Fitting a minibinder to Protein DCL

This site on Protein DCL, from flowering plants (Mesangiospermae), posed a mixed chemical problem. Phenylalanine, tryptophan and histidine rings lay among lysines, arginines and aspartates, so a binder had to cover nonpolar surface without stranding charged groups away from water or a partner.

The target sequence was: MRNSSPFNLLRHFLLHRHLRFTLAPPQHRAWCTAATPTTNPDPLWKEKEEEILRDIEPVVTLTKDILHSPRYKDGAQLTVEDQKIVEEMILPYHPHSEDKIGSGIESIMVDRHPHFRQSRCLFVVRTDGGWVDFSYHKCIQEYIRDKYPTHAERFIQEHFKRRKLIV

The starting minibinder, 89 residues long, was: MSEFYEKLLEEIEEELSDAFEDVLERSLPGGPVIVFHPAESPDIFEIGGVFYSSSAFFDVMEKYAENDPELRELLELRRALKAFMASLQ

The predicted pose of the binder on its target:
Amino acid sequence: MRNSSPFNLLRHFLLHRHLRFTLAPPQHRAWCTAATPTTNPDPLWKEKEEEILRDIEPVVTLTKDILHSPRYKDGAQLTVEDQKIVEEMILPYHPHSEDKIGSGIESIMVDRHPHFRQSRCLFVVRTDGGWVDFSYHKCIQEYIRDKYPTHAERFIQEHFKRRKLIV
Amino acid sequence: MSEFYEKLLEEIEEELSDAFEDVLERSLPGGPVIVFHPAESPDIFEIGGVFYSSSAFFDVMEKYAENDPELRELLELRRALKAFMASLQ
């Protein structure tokens, strides 16, 4: 309970944030045996990592622009061009895309999350009137799993995951 | 400085949303879908066919977090950051 103070929790989070996408495997080495895998360098990894980054960059860039630029105010429907890209190239990769779409897509919208008011997100506005948010990060992760199956889990762990905060 | 903490809160909330969806995926047979109904009733949402008052959103999320340390840690972190940001006002 000593770590329940706001400053201690915040300090802990900031330390782990700083290390997020550049983190080496856990520093405790408790899961490593006495033999370390340091004798197995992976120069192909850096080349593949850069390839994946270049491949996903257009979608990451567009989605960040949609969510964070002044082009869209809260509650705005996407333009026809942006909606077509999202519907055809992004949303279909979501692991639960069919369930998110439900009755059908009336539009794609940008708004603040109804409860996490600091976040902007993408919504499917269904033909039945329901609003369902979906994560573009999950869409990109699934795309990577599809296109780069042998490297996907390492890439996702190094670029999208933040599991070390709990230790 | 305020802008830095607002960006940090945004990132925490995005991670919270993803973590909640992951818990729902494991907990619900129909998958992790939260449906918001703003046009018909200003304050309801639906999970797995069950309707809730919008005011219960965090209470519902805490129930799912009882056995999920990642979701619980993110909820605590969000609360702590919001309290800290309020103290700067």
């Amino acid at each position: 309970m000593r770590n329940s103070s706001p400053f201690n929790l915040l300090r802990h989070f900031l330390l782990h944030r700083h290390l997020r996408f550049t983190l080496a495997p856990p520093q405790h080495r408790a899961w490593c045996t006495a033999a370390t895998p340091t004798t197995n360098p992976d120069p192909l990894w850096k080349e593949k990592e850069e390839e994946i980054l270049r491949d996903i960059e257009p979608v990451v860039t567009l989605t960040k622009d949609i969510l964070h630029s002044p082009r869209y105010k809260d509650g705005a429907q996407l333009t026809v061009e942006d909606q077509k890209i999202v519907e055809e190239m992004i949303l279909p990769y979501h692991p639960h895309s069919e369930d998110k779409i439900g009755s059908g897509i009336e539009s794609i919208m940008v708004d603040r999350h109804p409860h996490f008011r600091q976040s902007r997100c993408l919504f499917v506005v269904r033909t039945d009137g329901g609003w369902v948010d979906f994560s573009y990060h999950k869409c990109i992760q699934e795309y990577i799993r599809d296109k780069y199956p042998t490297h996907a889990e390492r890439f996702i762990q190094e670029h999208f995951k933040r599991r070390k905060l709990i230790v | 400085m305020s802008e830095f903490y607002e960006k940090l809160l945004e990132e925490i909330e995005e991670e919270l949303s993803d973590a909640f969806e992951d818990v729902l995926e494991r907990s619900l047979p129909g998958g992790p879908v939260i449906v918001f109904h703003p046009a018909e009733s200003p304050d309801i949402f639906e999970i797995g066919g069950v309707f809730y008052s919008s005011s219960a959103f965090f209470d519902v999320m805490e129930k799912y977090a009882e056995n999920d340390p990642e979701l619980r840690e993110l909820l605590e972190l969000r609360r702590a950051l919001k309290a800290f940001m309020a103290s700067l006002q």

Nothing here was measured: the structures were predicted, and each change was judged by how a model rated the interface.

In the starting model, the binder's first helix ran past the target's Phe13, its loop from Phe116 to Ser119, and Lys138. A binder strand paired with target Trp131, and the second helix covered target His113, His115 and Phe116. Each mutant was made from the baseline, meaning the best design up to that point.

I12V/E13K/V33T scored far below the starting design and could not be placed reliably on the target. Binder Ile12 had rested on target Phe13, and Val33 on target Asp99 and Val132. Binder Glu13 had hydrogen-bonded to the backbone of target Gln118 and Ser119. Lysine cannot accept hydrogen bonds as a carboxylate does, a plausible cause, although the other mutations may have contributed.

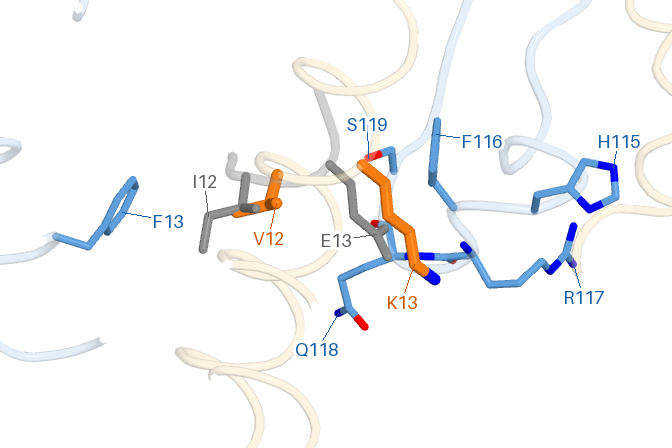
E13K and I12V are laid onto the earlier pose near target Phe13, Phe116 and Gln118, with old side chains gray, new ones orange and target residues blue. Only one of the repeated predictions is pictured each time, with dashes for its possible hydrogen bonds; only those that persist from model to model count as bonds in the text.

E15W/V35I/P69F also fell far below the baseline. Tryptophan gave up the salt bridges from binder Glu15 to target Arg17 and Arg162, and Ile35 did not keep the valine's contact with target Gly130 and Val132. Binder position 69 had no stable contact either way. The whole binder shifted, losing its hold on target His96 and Asp99.

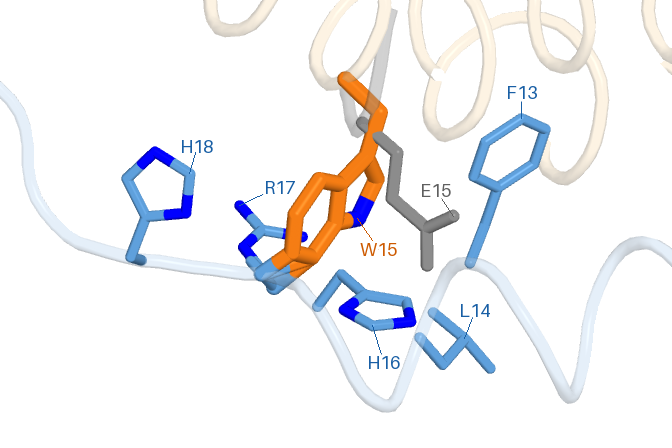
E15W is shown near target Phe13 and Arg17, with the old binder laid onto the new pose.

With E13Y/E15Y/P32Q, the design scored far below the baseline, and no dependable binding mode emerged. Two first-helix glutamates with polar partners had become bulky neutral rings, and the loop proline that lay against target His96 was gone. Any of these losses could have mattered.

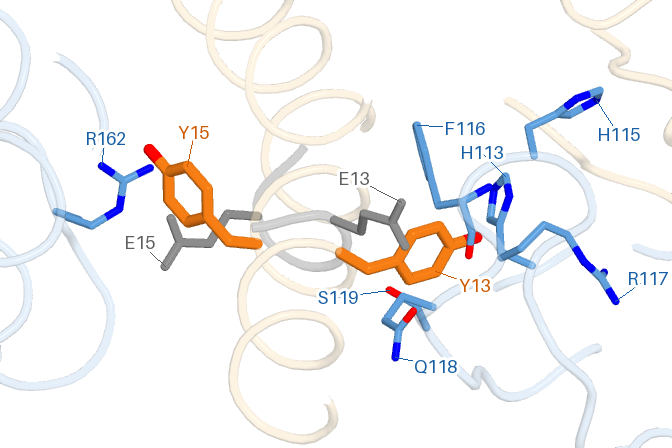
E15Y and E13Y are overlaid on the earlier pose beside target Phe116, Gln118 and Arg162.

E10I/P38G/E66R came in below the baseline. Binder Ile10 still touched target Gln118 but could not make the glutamate's hydrogen bond to target His68. Gly38 traded proline's packing on target Trp131 for a backbone hydrogen bond, while Arg66 stayed off the interface. Binder Glu13 also lost its contacts with target Gln118, perhaps outweighing gains elsewhere.

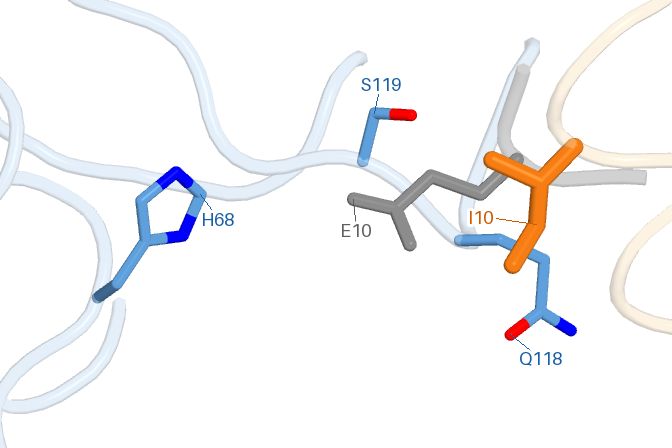
E10I appears with target His68, Gln118 and Ser119.

E6Q/E13F/F36Y scored far below the baseline, with no trustworthy pose. Besides altering a contact with target Gln118 at binder position 6, it removed the Glu13 carboxylate again. It also added a hydroxyl to binder Phe36, whose ring had nestled among target His113, Pro114, His115, Phe123 and Trp131.

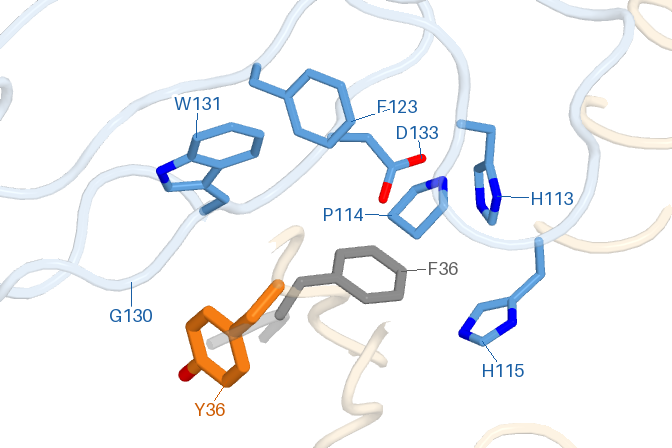
F36Y is laid onto the earlier pose among target His113, Pro114, His115 and Trp131.

H37R/A56S/F57Y scored above the baseline, and all three mutations were carried forward. Binder His37 had only grazed target Gly130, whereas the longer, positive arginine lay against it and reached target Asp128, forming a salt bridge and a hydrogen bond to its backbone. Binder Tyr57 kept the phenylalanine's partners, and Ser56 had none. The arginine offered the most visible explanation but was not tested alone.

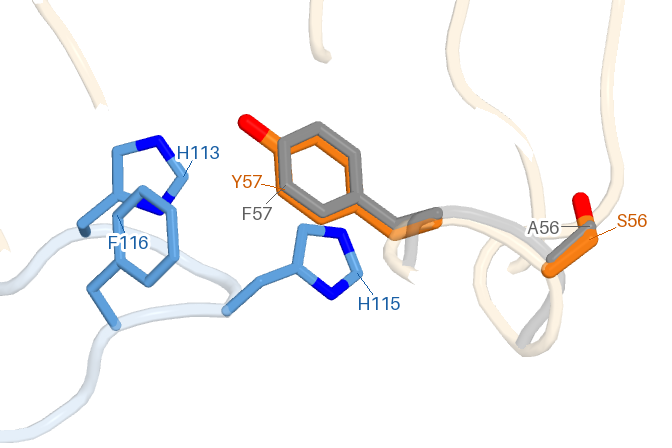
F57Y and A56S are shown with target His113, His115 and Phe116.

F36Y/P38N/Y57F landed far below this new baseline. Binder Tyr36 gained a hydrogen bond to target His113, but Asn38 hardly reached target Trp131, and the restored Phe57 lost contact with His113. A new hydrogen bond need not be a net gain, since its partners must first give up water.

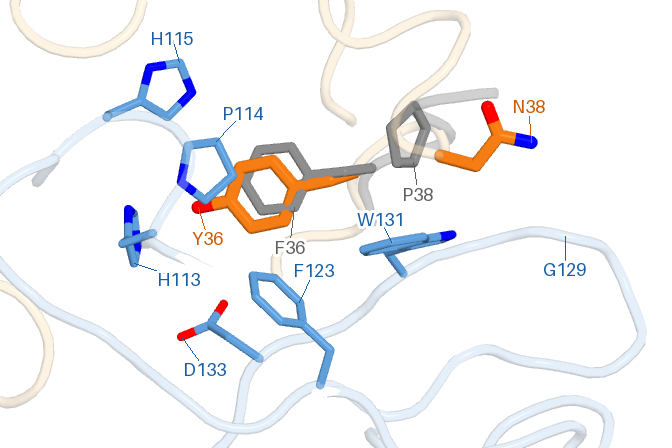
F36Y and P38N appear beside target His113, His115 and Trp131.

E6Q/L74I/R78S likewise scored far below the baseline. Binder Gln6 hydrogen-bonded to target Gln118, and position 74 remained marginal, but the short Ser78 in the third helix could not replace arginine against target Phe116. The binder moved and lost its links to target Arg17 and His68. Uncovering Phe116 may have contributed.

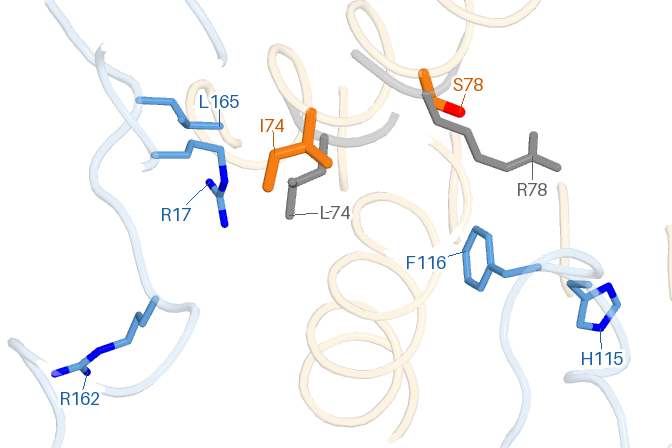
L74I and R78S are drawn with target Arg17, Phe116 and Arg162.

E11Y/P42G/R78Y scored about level with the baseline and was not kept. Binder Tyr11 exchanged a salt bridge with target Arg17 for packing against target Arg162, Tyr78 maintained contact with target Phe116, and position 42 stayed free. Gains and losses apparently balanced.

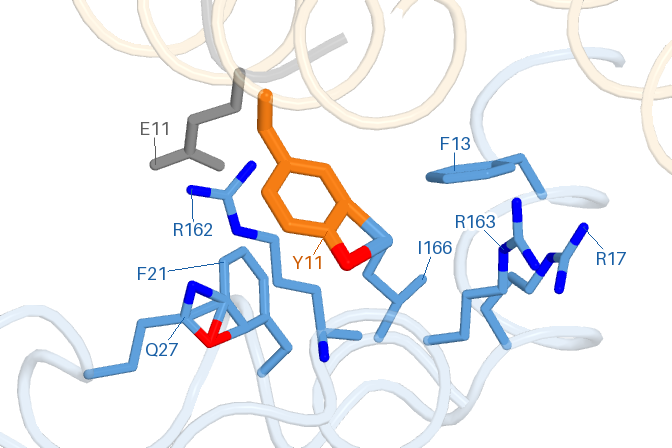
E11Y is shown near target Phe13, Arg17 and Arg162.

F4Y/E76I/L77A also came out roughly even, leaving the baseline in place. Binder position 4 lost contact with target Leu14, and positions 76 and 77 with target Leu9, though Ala77 still touched target Phe13. These contacts seemed to contribute little.

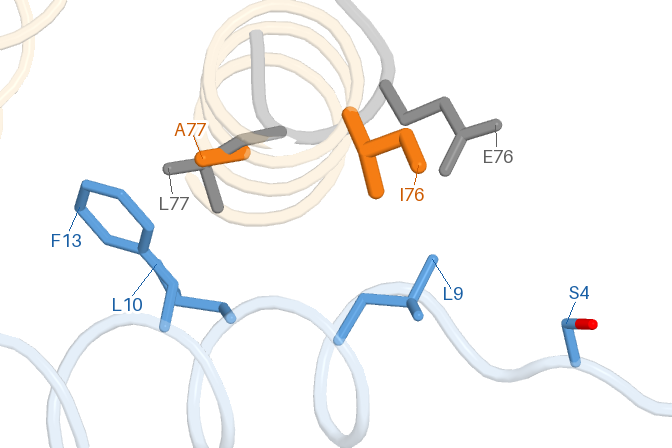
L77A and E76I appear with target Leu9, Leu10 and Phe13.

E13Y/F36L/F58I dropped far below the baseline, and its placement was uncertain. It removed the Glu13 carboxylate along with two binder rings, Phe36 against target Pro114 and His115, and Phe58 against target His115 and Phe116. All three mutations struck contacts with the same target loop, and their effects could not be separated.

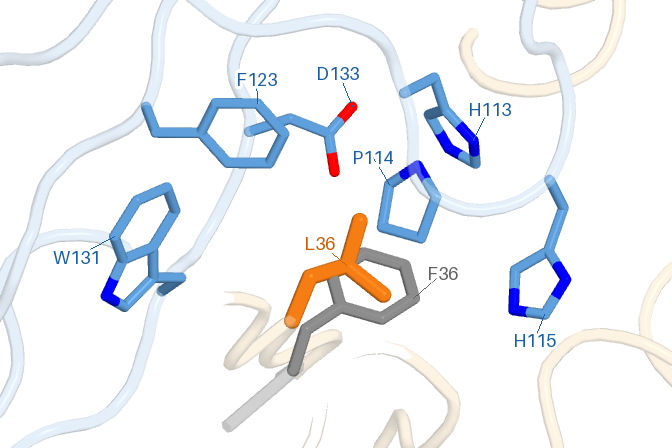
F36L is overlaid on the earlier pose near target Pro114, His115 and Trp131.

L16K/L77P/R78K scored far below the baseline too, with no convincing complex. Lysine put a charge where binder Leu16 had met target Phe116, and another replaced Arg78 beside that ring. Proline, lacking a backbone NH, may also have disrupted the third helix where it faced target Leu9 and Phe13.

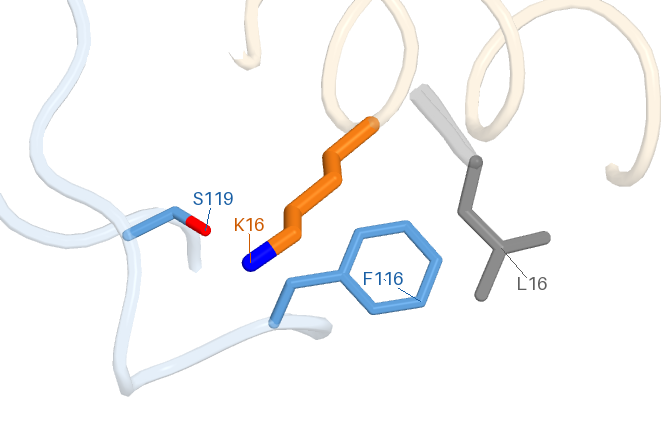
L16K is drawn with target Phe116 and Ser119.

For E11Y/E21R/S54D, the result was far below the baseline. Binder Glu21 had paired with target Lys100 and Lys138. Arginine found target Asp133 instead, but brought positive charge close to Lys100. Binder Tyr11 made no lasting contact, and Asp54 lay against target His115. Because E11Y had been tolerated in another combination, suspicion fell on the charge reversal or the new aspartate.

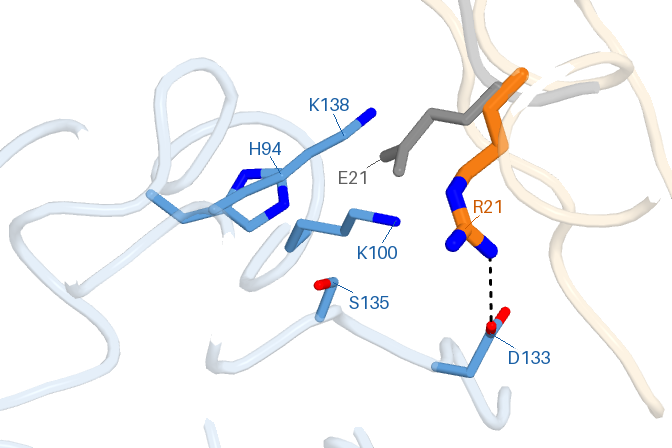
E21R is shown among target Lys100, Asp133 and Lys138.

S55V/M61I/R78Y scored above the baseline and replaced it, adding three mutations to those already kept. Binder Ile61 and Tyr78 both lay against target Phe116, as their predecessors had, and Val55 made no stable contact. The less flexible side chains may have fitted that ring better, and binder Glu13 gained a hydrogen bond to the backbone of target Arg117. R78Y had earlier appeared in a neutral mutant, so it could not be credited alone.

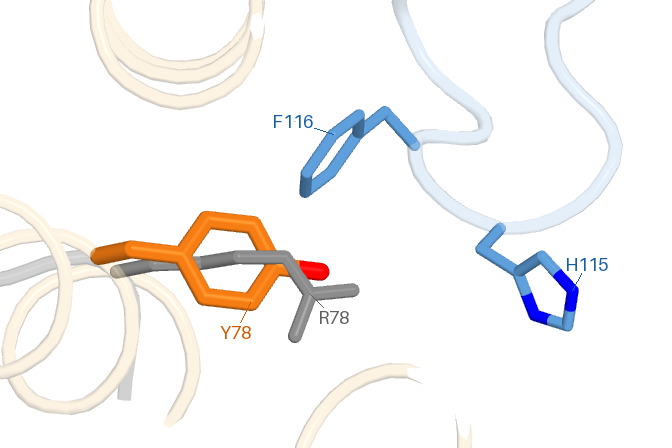
R78Y appears beside target His115 and Phe116.

E6S/E11D/F36N fell below the updated baseline. The shorter Ser6 only brushed target Gln118, and Asp11 lost a backbone hydrogen bond to target Arg20. Binder Asn36 kept the strand pairing and hydrogen-bonded to target His115, but no longer packed against either histidine of that loop. A small amide was probably a poor substitute for the ring.

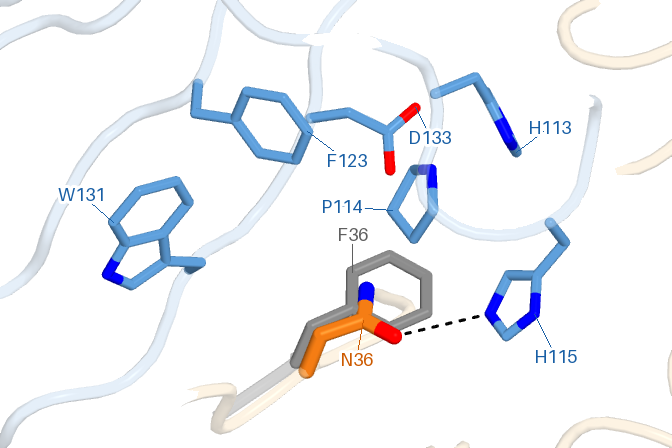
F36N is drawn with target His113, Pro114, His115 and Trp131.

S17K/V35K/F36Y scored below the baseline as well. Binder Lys17 added contact with target His113, and Tyr36 hydrogen-bonded to target His115. Binder Lys35 formed a salt bridge with target Asp128 but sat near the like charge of target Arg126. That repulsion, or the cost of burying polar groups, may have outweighed the additions.

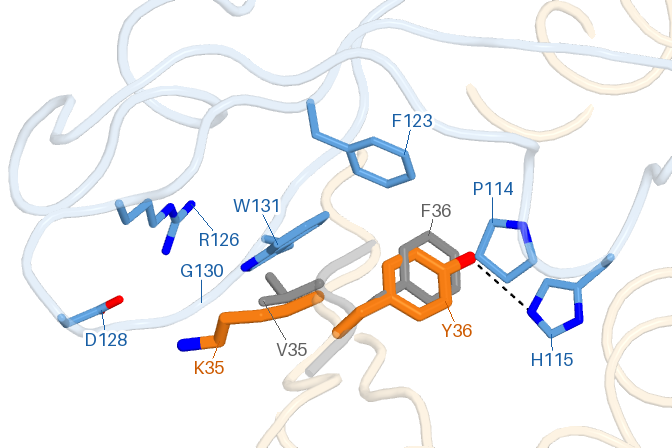
F36Y and V35K are shown near target His115, Arg126 and Asp128.

F45S/E70W/F84G ended up far below the baseline. Binder Trp70 reached target Phe13 at the expense of a salt bridge with target Arg162, and Gly84 lost the ring's contacts with target Phe7 and Leu10. Position 45 hardly met the target in either form. Removing two phenylalanines might also have loosened the binder's own fold.

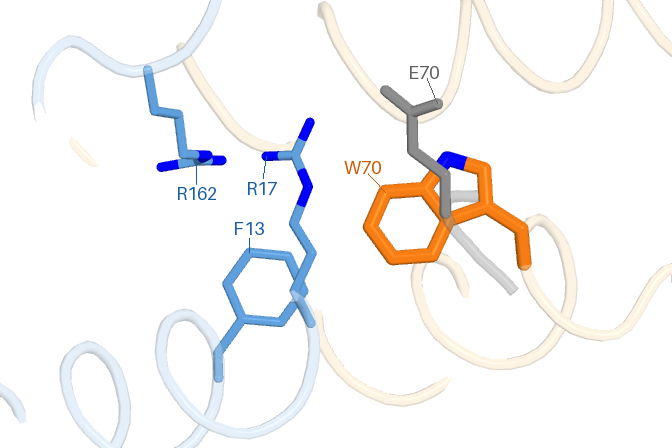
E70W appears with target Phe13, Arg17 and Arg162.

E10N/E76V/F84Y scored on a par with the baseline and was not carried forward. Binder position 10 moved its contact from target Gln118 to Ser119, Val76 lost a faint touch on target Leu9, and Tyr84 kept target Phe7 but not Leu10. These positions appeared to allow some variation.

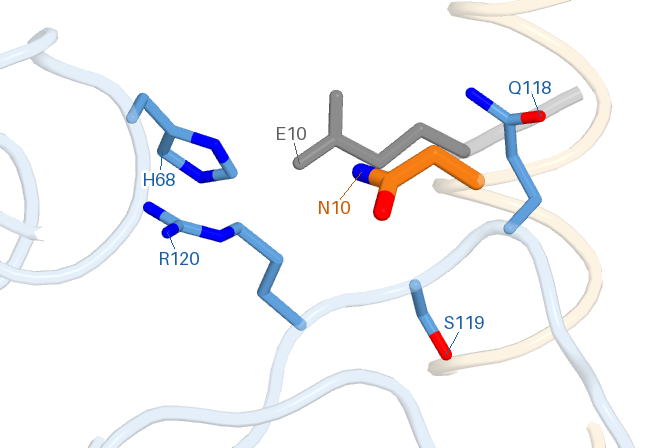
E10N is shown beside target His68, Gln118 and Ser119.

The best design carried H37R/S55V/A56S/F57Y/M61I/R78Y. It scored far above the start, and its interface was predicted with confidence.

Its sequence was: MSEFYEKLLEEIEEELSDAFEDVLERSLPGGPVIVFRPAESPDIFEIGGVFYSSVSYFDVIEKYAENDPELRELLELYRALKAFMASLQ

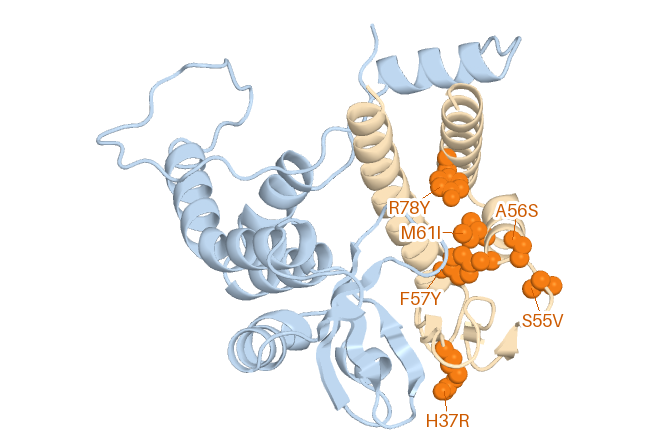
The whole final complex is shown with the target pale blue, the binder pale orange and side chains that differ from the start as orange spheres.

The predictions favored a binder built around the target loop from His113 to Ser119. Nonpolar and aromatic binder residues, Leu16, Tyr57, Phe58, Ile61 and Tyr78, surrounded target Phe116, while binder Glu13 hydrogen-bonded to the loop's backbone. Binder Phe36 set its ring against the same loop and paired its backbone with target Trp131. Every mutant that replaced Glu13 lost a reliable pose, and every one that replaced Phe36 scored below its baseline, although other mutations always came with them.

Around that center, the predictions favored complementary charge: acids at binder positions 21 and 22 near target Lys100 and Lys138, an acid at 70 for target Arg162, and arginine at 37 reaching toward target Asp128. They also favored valine at 35, proline at 38 and an aromatic ring at 84, while binder positions 4 and 76 looked permissive. The changes to avoid appeared to be positive charges beside the target's basic residues or in place of Leu16, large contacting side chains cut down to serine or glycine, and proline within the third helix.